Engineer: The target is a thioredoxin-like fold domain-containing protein from Alphaproteobacteria.

Target sequence: MAAKRTIEIFSTGCDVCAELVAQVRQAACDSCEVSVHAMQDADVAARAKALSIRALPAVVIDGTLADCCTGRGVDLAVLRNLGLGRA

Starting binder: SRARIEALTLTIAIQTDQVENVMEREDLSDPKVVQKAIRMMKTILKIARELEKLLPKDYFKQVRELKRLIKKGKKGLKKFVRAVKRLIRAVMN

Modelled complex:
């Protein structure tokens, strides 16, 4: 069983969210496991609440909420510092 | 289902807070800021339409009012936020 970096994207399904998902998948490597969570799913919303997510879309890398996403585009440098695209 | 209603309501609440932050912290005289707020309102409306499917028909007027307020652009921002908050309160009761 190979260890993988867990990247979770909390999404509303809007165009901004779709752009973020594409950028994250493009930057991800073979050791990155990218999961897209739809906020309309009750389990997803509960997890978002537990993580104190205050803005959507949101990115969580290995359980850490990334300060990447202010609505002016995604800050890939923040995500890379948390491990996006690293083995 | 009640859990799905709660999930959609939480999502709407988060995004409404984001619209309020734009209104309070950014320059609404900038057309780019207004366009950002309008895109956020359209996302809220999309989710509110999903929520509407799970609610009694009495709520349909409230959701249709959200669409009307988006068409007002900048002038509709404050009323949109208030209308969403009313919807959330009504659903939670």
């Amino acid at each position: 069983m190979a260890a993988k970096r867990t990247i979770e994207i909390f999404s509303t399904g809007c165009d901004v969210c779709a752009e973020l998902v594409a950028q994250v998948r493009q930057a991800a490597c073979d050791s990155c496991e990218v999961s897209v969570h739809a906020m309309q799913d009750a389990d997803v919303a509960a997890r978002a609440k537990a993580l104190s997510i205050r803005a959507l879309p949101a990115v969580v890398i290995d359980g850490t909420l990334a300060d990447c996403c202010t609505g002016r585009g995604v800050d890939l440098a923040v995500l890379r510092n948390l491990g996006l695209g690293r083995a | 289902s009640r859990a799905r209603i709660e999930a959609l309501t939480l999502t709407i609440a988060i995004q409404t807070d984001q619209v309020e932050n734009v209104m309070e912290r950014e320059d609404l005289s900038d057309p780019k800021v207004v366009q950002k707020a309008i895109r956020m309102m359209k996302t809220i409306l999309k989710i509110a339409r999903e929520l509407e499917k799970l609610l009694p028909k009495d709520y349909f007027k409230q959701v249709r009012e959200l669409k009307r307020l988006i068409k007002k652009g900048k002038k509709g921002l404050k009323k949109f936020v208030r209308a969403v908050k009313r919807l959330i309160r009504a659903v939670m009761n």

Analyst: Every structure and binding effect here is a model's prediction, not a measurement.

Engineer: Suppose the first trial introduces A3S/A7N into the binder. What happens to binding?

Analyst: It probably weakens sharply. Both alanines sit in helix 1, with A3 grazing target A42 and A7 brushing the target's M39–A42 stretch and A45. The variant has no reliable modelled placement. Larger, polar side chains may fit poorly here, but neither change is tested alone. The starting binder remains the working design.

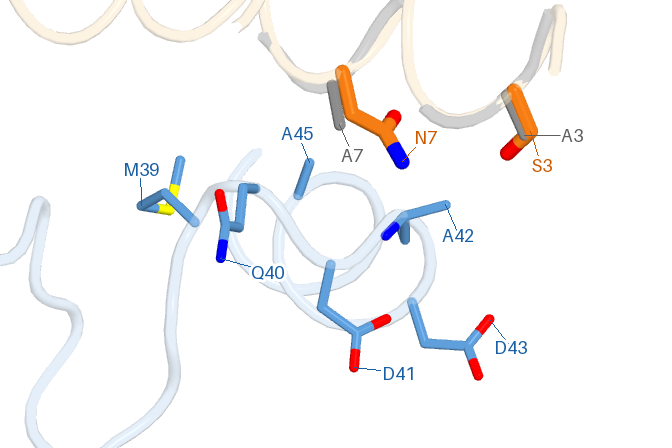
A3S/A7N laid onto the earlier pose near target M39–D43 and A45, with old side chains gray, new ones orange and target residues blue. The close-ups each come from a single predicted structure, whose polar contacts are dashed; a bond that most other predictions lack is treated as absent in the text.

Engineer: Does Q15Y/E50L impair binding?

Analyst: Yes, it is predicted to, so we drop it. In helix 1, Q15 only grazes target T12 and L56, whereas tyrosine packs against both and hydrogen-bonds to T12. But in helix 2, L50 loses the glutamate's faint contact with target Q40. Binder T11 also leaves target M39, and binder I47 leaves target T12. Those losses may outweigh the tyrosine's gains.

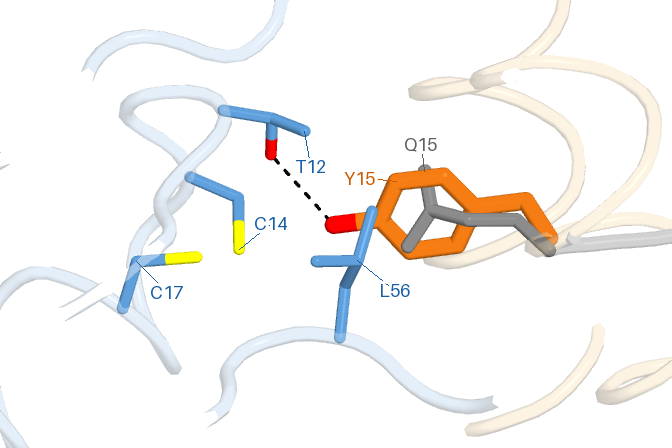
Q15Y beside target T12, C14, C17 and L56.

Engineer: Does Q15L make a better or a worse binder?

Analyst: A better one, by prediction. Leucine turns the glutamine's glancing touch into packing against target T12. A medium-sized nonpolar side chain plausibly suits threonine's methyl group, with no amide needing a partner. The working design now carries Q15L.

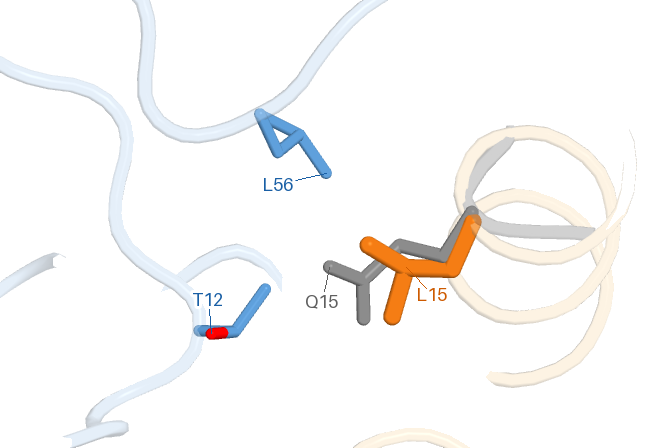
Q15L beside target T12 and L56.

Engineer: Does R4A/L10M/L15I/Q18E raise, lower or preserve binding?

Analyst: It lowers predicted binding greatly, leaving no trustworthy pose, and is discarded. All four helix 1 residues had target contacts: R4 hydrogen-bonded to the backbone of Q40, L10 packed on A45, L15 on T12, and Q18 rested on A55 while bonding to the backbone of L56. The damage cannot be assigned to any single change.

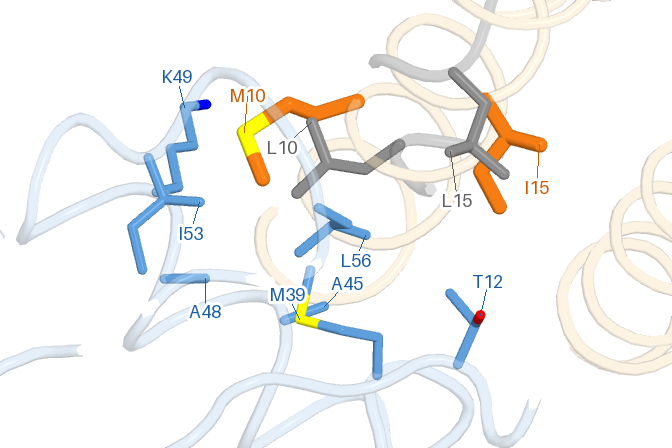
L10M and L15I near target T12, M39, A45, A48, K49, I53 and L56.

Engineer: Is the interaction likely to be reinforced by V22I?

Analyst: No, it is likely left as is. Neither valine nor isoleucine at this helix 1 position makes lasting contact with the target, so the extra carbon seems to have nothing to reach. We keep valine.

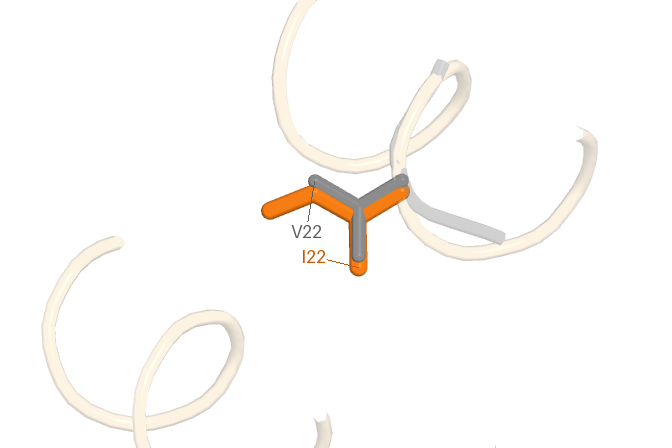
V22I, with no target residue close enough to draw.

Engineer: Following K46M/E50Q, how does the binder compare with the working design?

Analyst: It is predicted to bind better. In helix 2, K46 only skimmed target G13, while methionine's flexible, uncharged chain packs on target T12. Q50 hydrogen-bonds to target Q40, where the glutamate had no steady contact; two amides can pair as donor and acceptor. Binder T43 also gains packing on target T12 as binder I47 loses it. Either change could be responsible, and both carry forward.

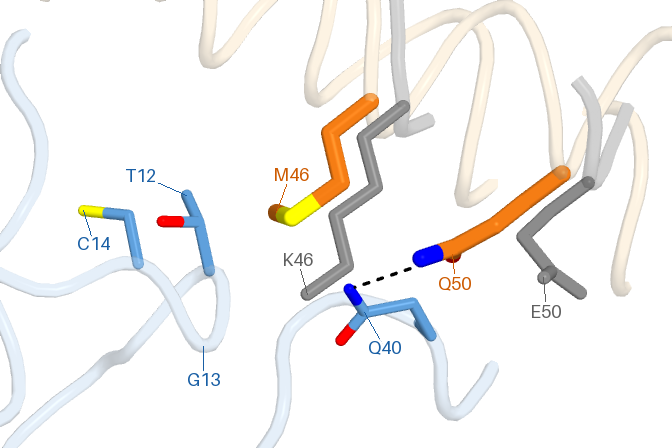
K46M/E50Q near target T12, G13, C14 and Q40.

Engineer: Suppose we introduce L8I/I47A. What happens?

Analyst: Binding probably weakens, so neither stays. Position 8 in helix 1 still packs on target Q40, but alanine at 47 in helix 2 gives up the isoleucine's light touches on target T12 and Q40. Three other contacts vanish: binder T11 with target M39, binder M46 with target T12, and binder Q50 with target Q40.

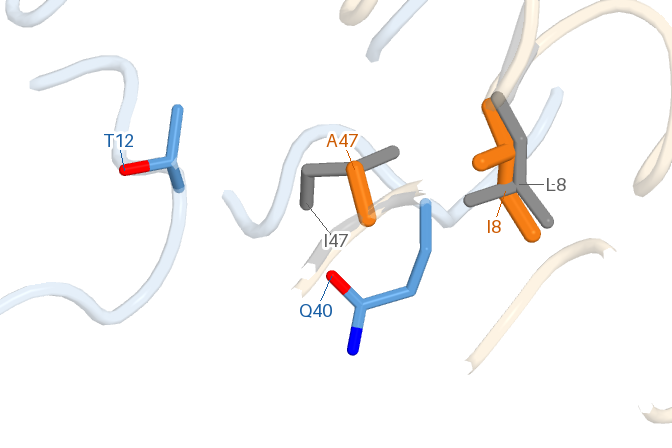
L8I/I47A near target T12 and Q40.

Engineer: Does I47T alone impair binding?

Analyst: Yes, the prediction is weaker binding. Threonine is branched like isoleucine, but smaller and polar, and it holds no target contact. The same three contacts disappear as in the previous trial. That suggests I47's nonpolar bulk supports the surrounding interface despite hardly touching the target itself. We keep it.

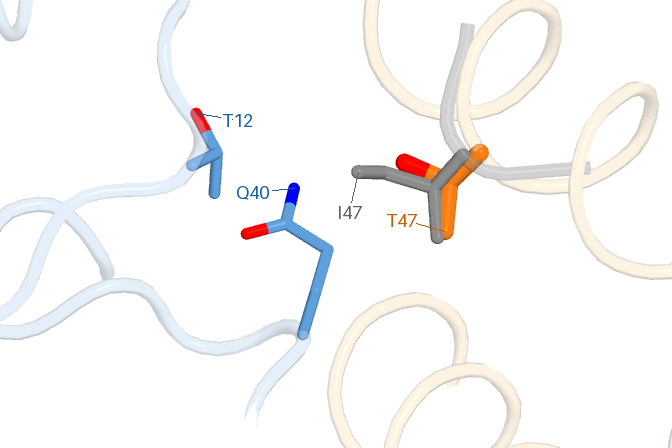
I47T near target T12 and Q40.

Engineer: Is the binder better or worse with A3P/D17N/K36I/L87F?

Analyst: Better, in the prediction. K36 in helix 2 held a positive charge near target R72; isoleucine removes that repulsion and packs on target G71 and R72. Binder R39 also gains a salt bridge to target E19. Positions 3 and 17 still just graze target A42 and R54, respectively, and 87 in helix 4 has no steady contact. K36I is a plausible contributor, but it is not isolated. All four join the working design.

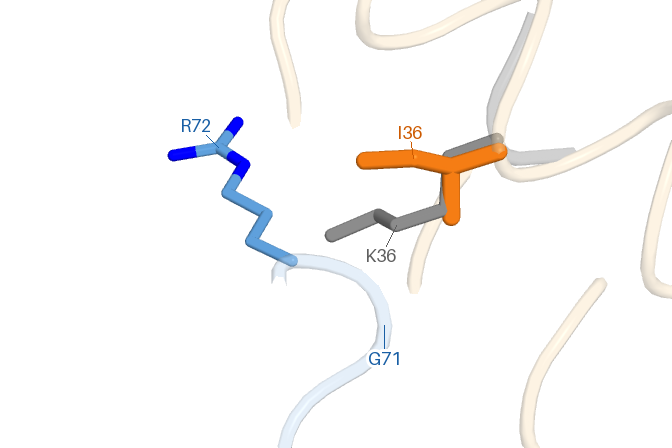
K36I beside target G71 and R72.

Engineer: Does P3E/Q18E/Q50K/K85R raise, lower or preserve binding?

Analyst: It is expected to lower it, and we set it aside. E3 still grazes target A42, E18 retains its contacts with target A55 and L56, K50 still hydrogen-bonds to target Q40, and R85 in helix 4 stays off the interface. The salt bridge from binder R39 to target E19 goes, but otherwise the contacts explain little.

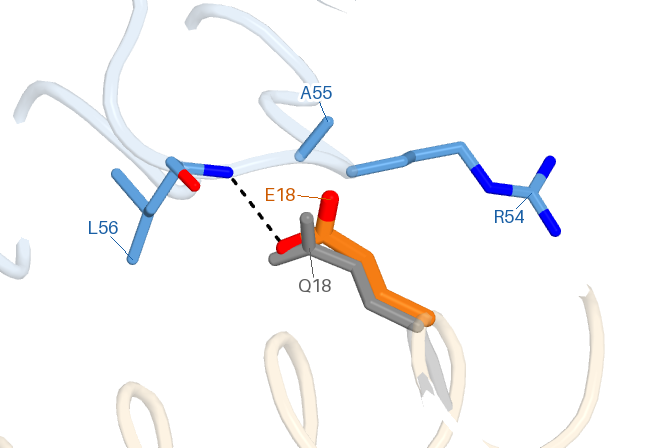
Q18E beside target R54, A55 and L56.

Engineer: Is I14Q likely to reinforce the interaction?

Analyst: No, it likely undermines it severely. I14 in helix 1 packs across target R54, A55 and L56. Glutamine loses A55 but bonds to the target's I53 backbone, while binder N17 and Q18 find new backbone partners and binder E26 packs on target R72. However, binder Q18 and Q50 lose their hydrogen bonds to target L56 and Q40, and binder T43 leaves target T12. New polar contacts apparently cannot replace the nonpolar fit, so I14 stays.

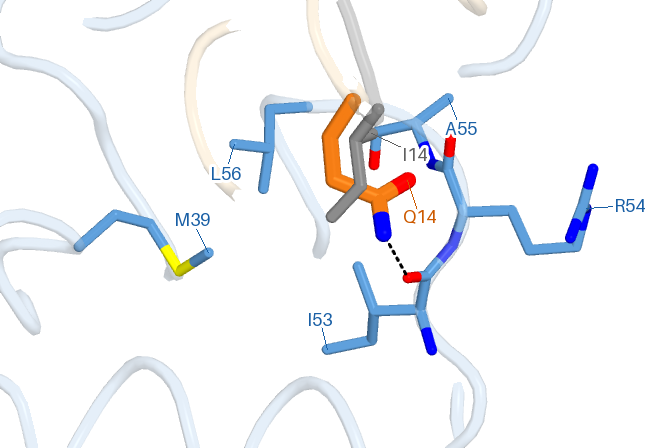
I14Q near target M39, I53, R54, A55 and L56.

Engineer: With Q18I, how does binding compare with the working design's?

Analyst: It is predicted to be far worse. Isoleucine still packs on target A55, but its side chain cannot hydrogen-bond to the backbone of target L56. Binder R39 loses its salt bridge too, though binder I47 regains packing on target T12. The missing backbone bond is the likeliest cause, and we retain glutamine.

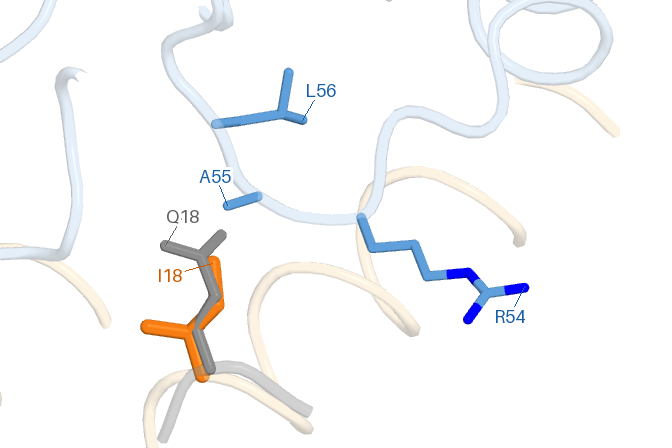
Q18I beside target R54, A55 and L56.

Engineer: Suppose the change is Q50F. What follows?

Analyst: Binding probably weakens, so Q50 stays. Phenylalanine merely brushes target Q40, where glutamine made a hydrogen bond. Binder I47 again picks up target T12, evidently without compensating. This position seems to need a polar partner for the target's amide more than bulk.

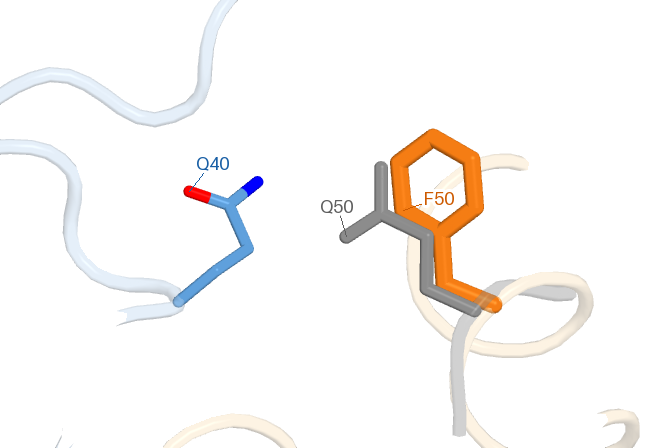
Q50F beside target Q40.

Engineer: Does I36Q impair binding?

Analyst: No, predicted binding is left about the same. Glutamine trades the packing on target G71 and R72 for a hydrogen bond to G71's backbone. The salt bridge from binder R39 disappears with no evident net cost. Both residues are neutral, so avoiding a positive charge here may matter more than the kind of contact. We keep I36.

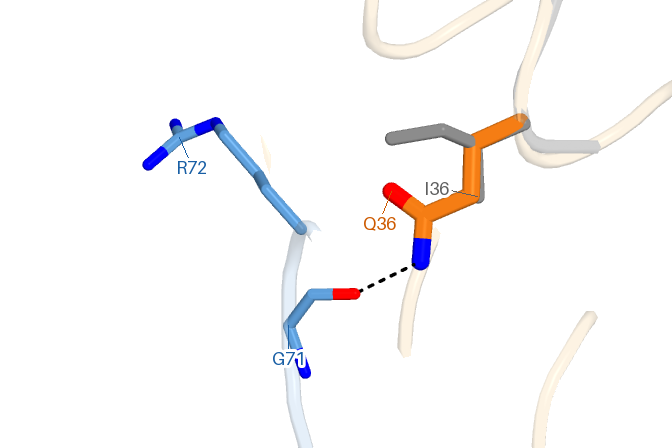
I36Q beside target G71 and R72.

Engineer: Does L15G/Q18E/I36K/M46N give a better or a worse binder?

Analyst: A much worse one, by prediction, with no dependable pose, so it is dropped. Glycine removes a side chain that by now lightly touches target T12 and L56, and may loosen helix 1. Glutamate adds charge beside target A55 and L56, lysine restores the positive charge near target R72, and asparagine replaces the methionine packed on target T12. Any of these could contribute.

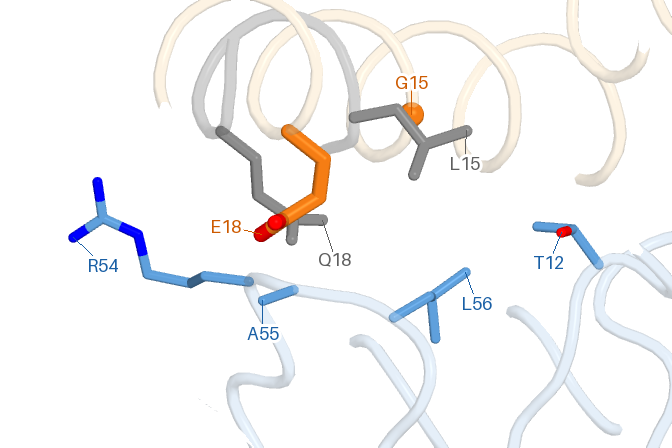
Q18E and L15G near target T12, R54, A55 and L56.

Engineer: Does R4S raise, lower or preserve binding?

Analyst: It is expected to preserve it. At this stage R4 only skims target Q40, D41 and A42. With serine, the binder's backbone hydrogen-bonds to that of target Q40, and binder A7 packs on the same residue, while binder R39 loses its salt bridge. The long side chain seems dispensable, but with no gain the working design is unchanged.

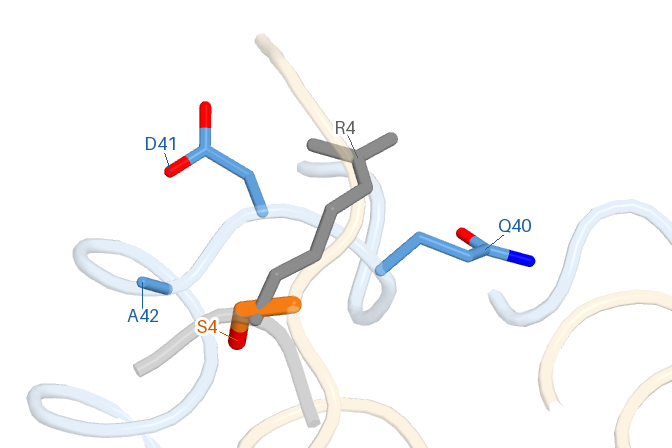
R4S near target Q40, D41 and A42.

Engineer: Which design comes out best overall?

Analyst: The one carrying A3P/Q15L/D17N/K36I/K46M/E50Q/L87F. It is predicted to bind far better than the starting binder, with a confidently modelled interface.

Final binder: SRPRIEALTLTIAILTNQVENVMEREDLSDPKVVQIAIRMMKTILMIARQLEKLLPKDYFKQVRELKRLIKKGKKGLKKFVRAVKRFIRAVMN

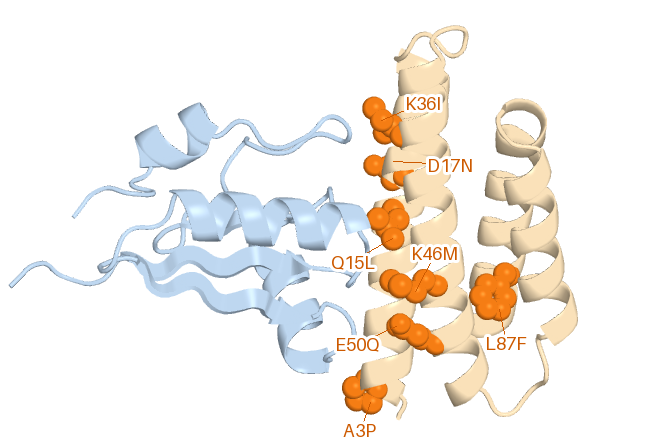
The final complex, with the target pale blue, the binder pale orange and side chains that differ from the start as orange spheres.

Engineer: What does this target want from a binder?

Analyst: The predictions favor nonpolar packing with a few well-placed hydrogen bonds. On helix 1, the clearest needs are a nonpolar I14 against target R54–L56 and a hydrogen-bonding Q18 at the target's L56 backbone. Leucine is favored at 15, near target T12. Binder L8, L10 and T11 pack on target Q40, A45 and M39, respectively, though none is tested alone.

On helix 2, they favor T43 against target T12 and C14, M46 against target T12, a bulky nonpolar residue at 47, and glutamine at 50 for target Q40. A neutral residue at 36 suits target R72, which forms a salt bridge with binder E26. The bridge from binder R39 to target E19 appears less essential.

Avoid making 14 polar, making 18 or 50 nonpolar, or shrinking 47. Positive charge at 36 and larger polar residues at 3 and 7 also look unfavorable, though that evidence comes only from combined changes.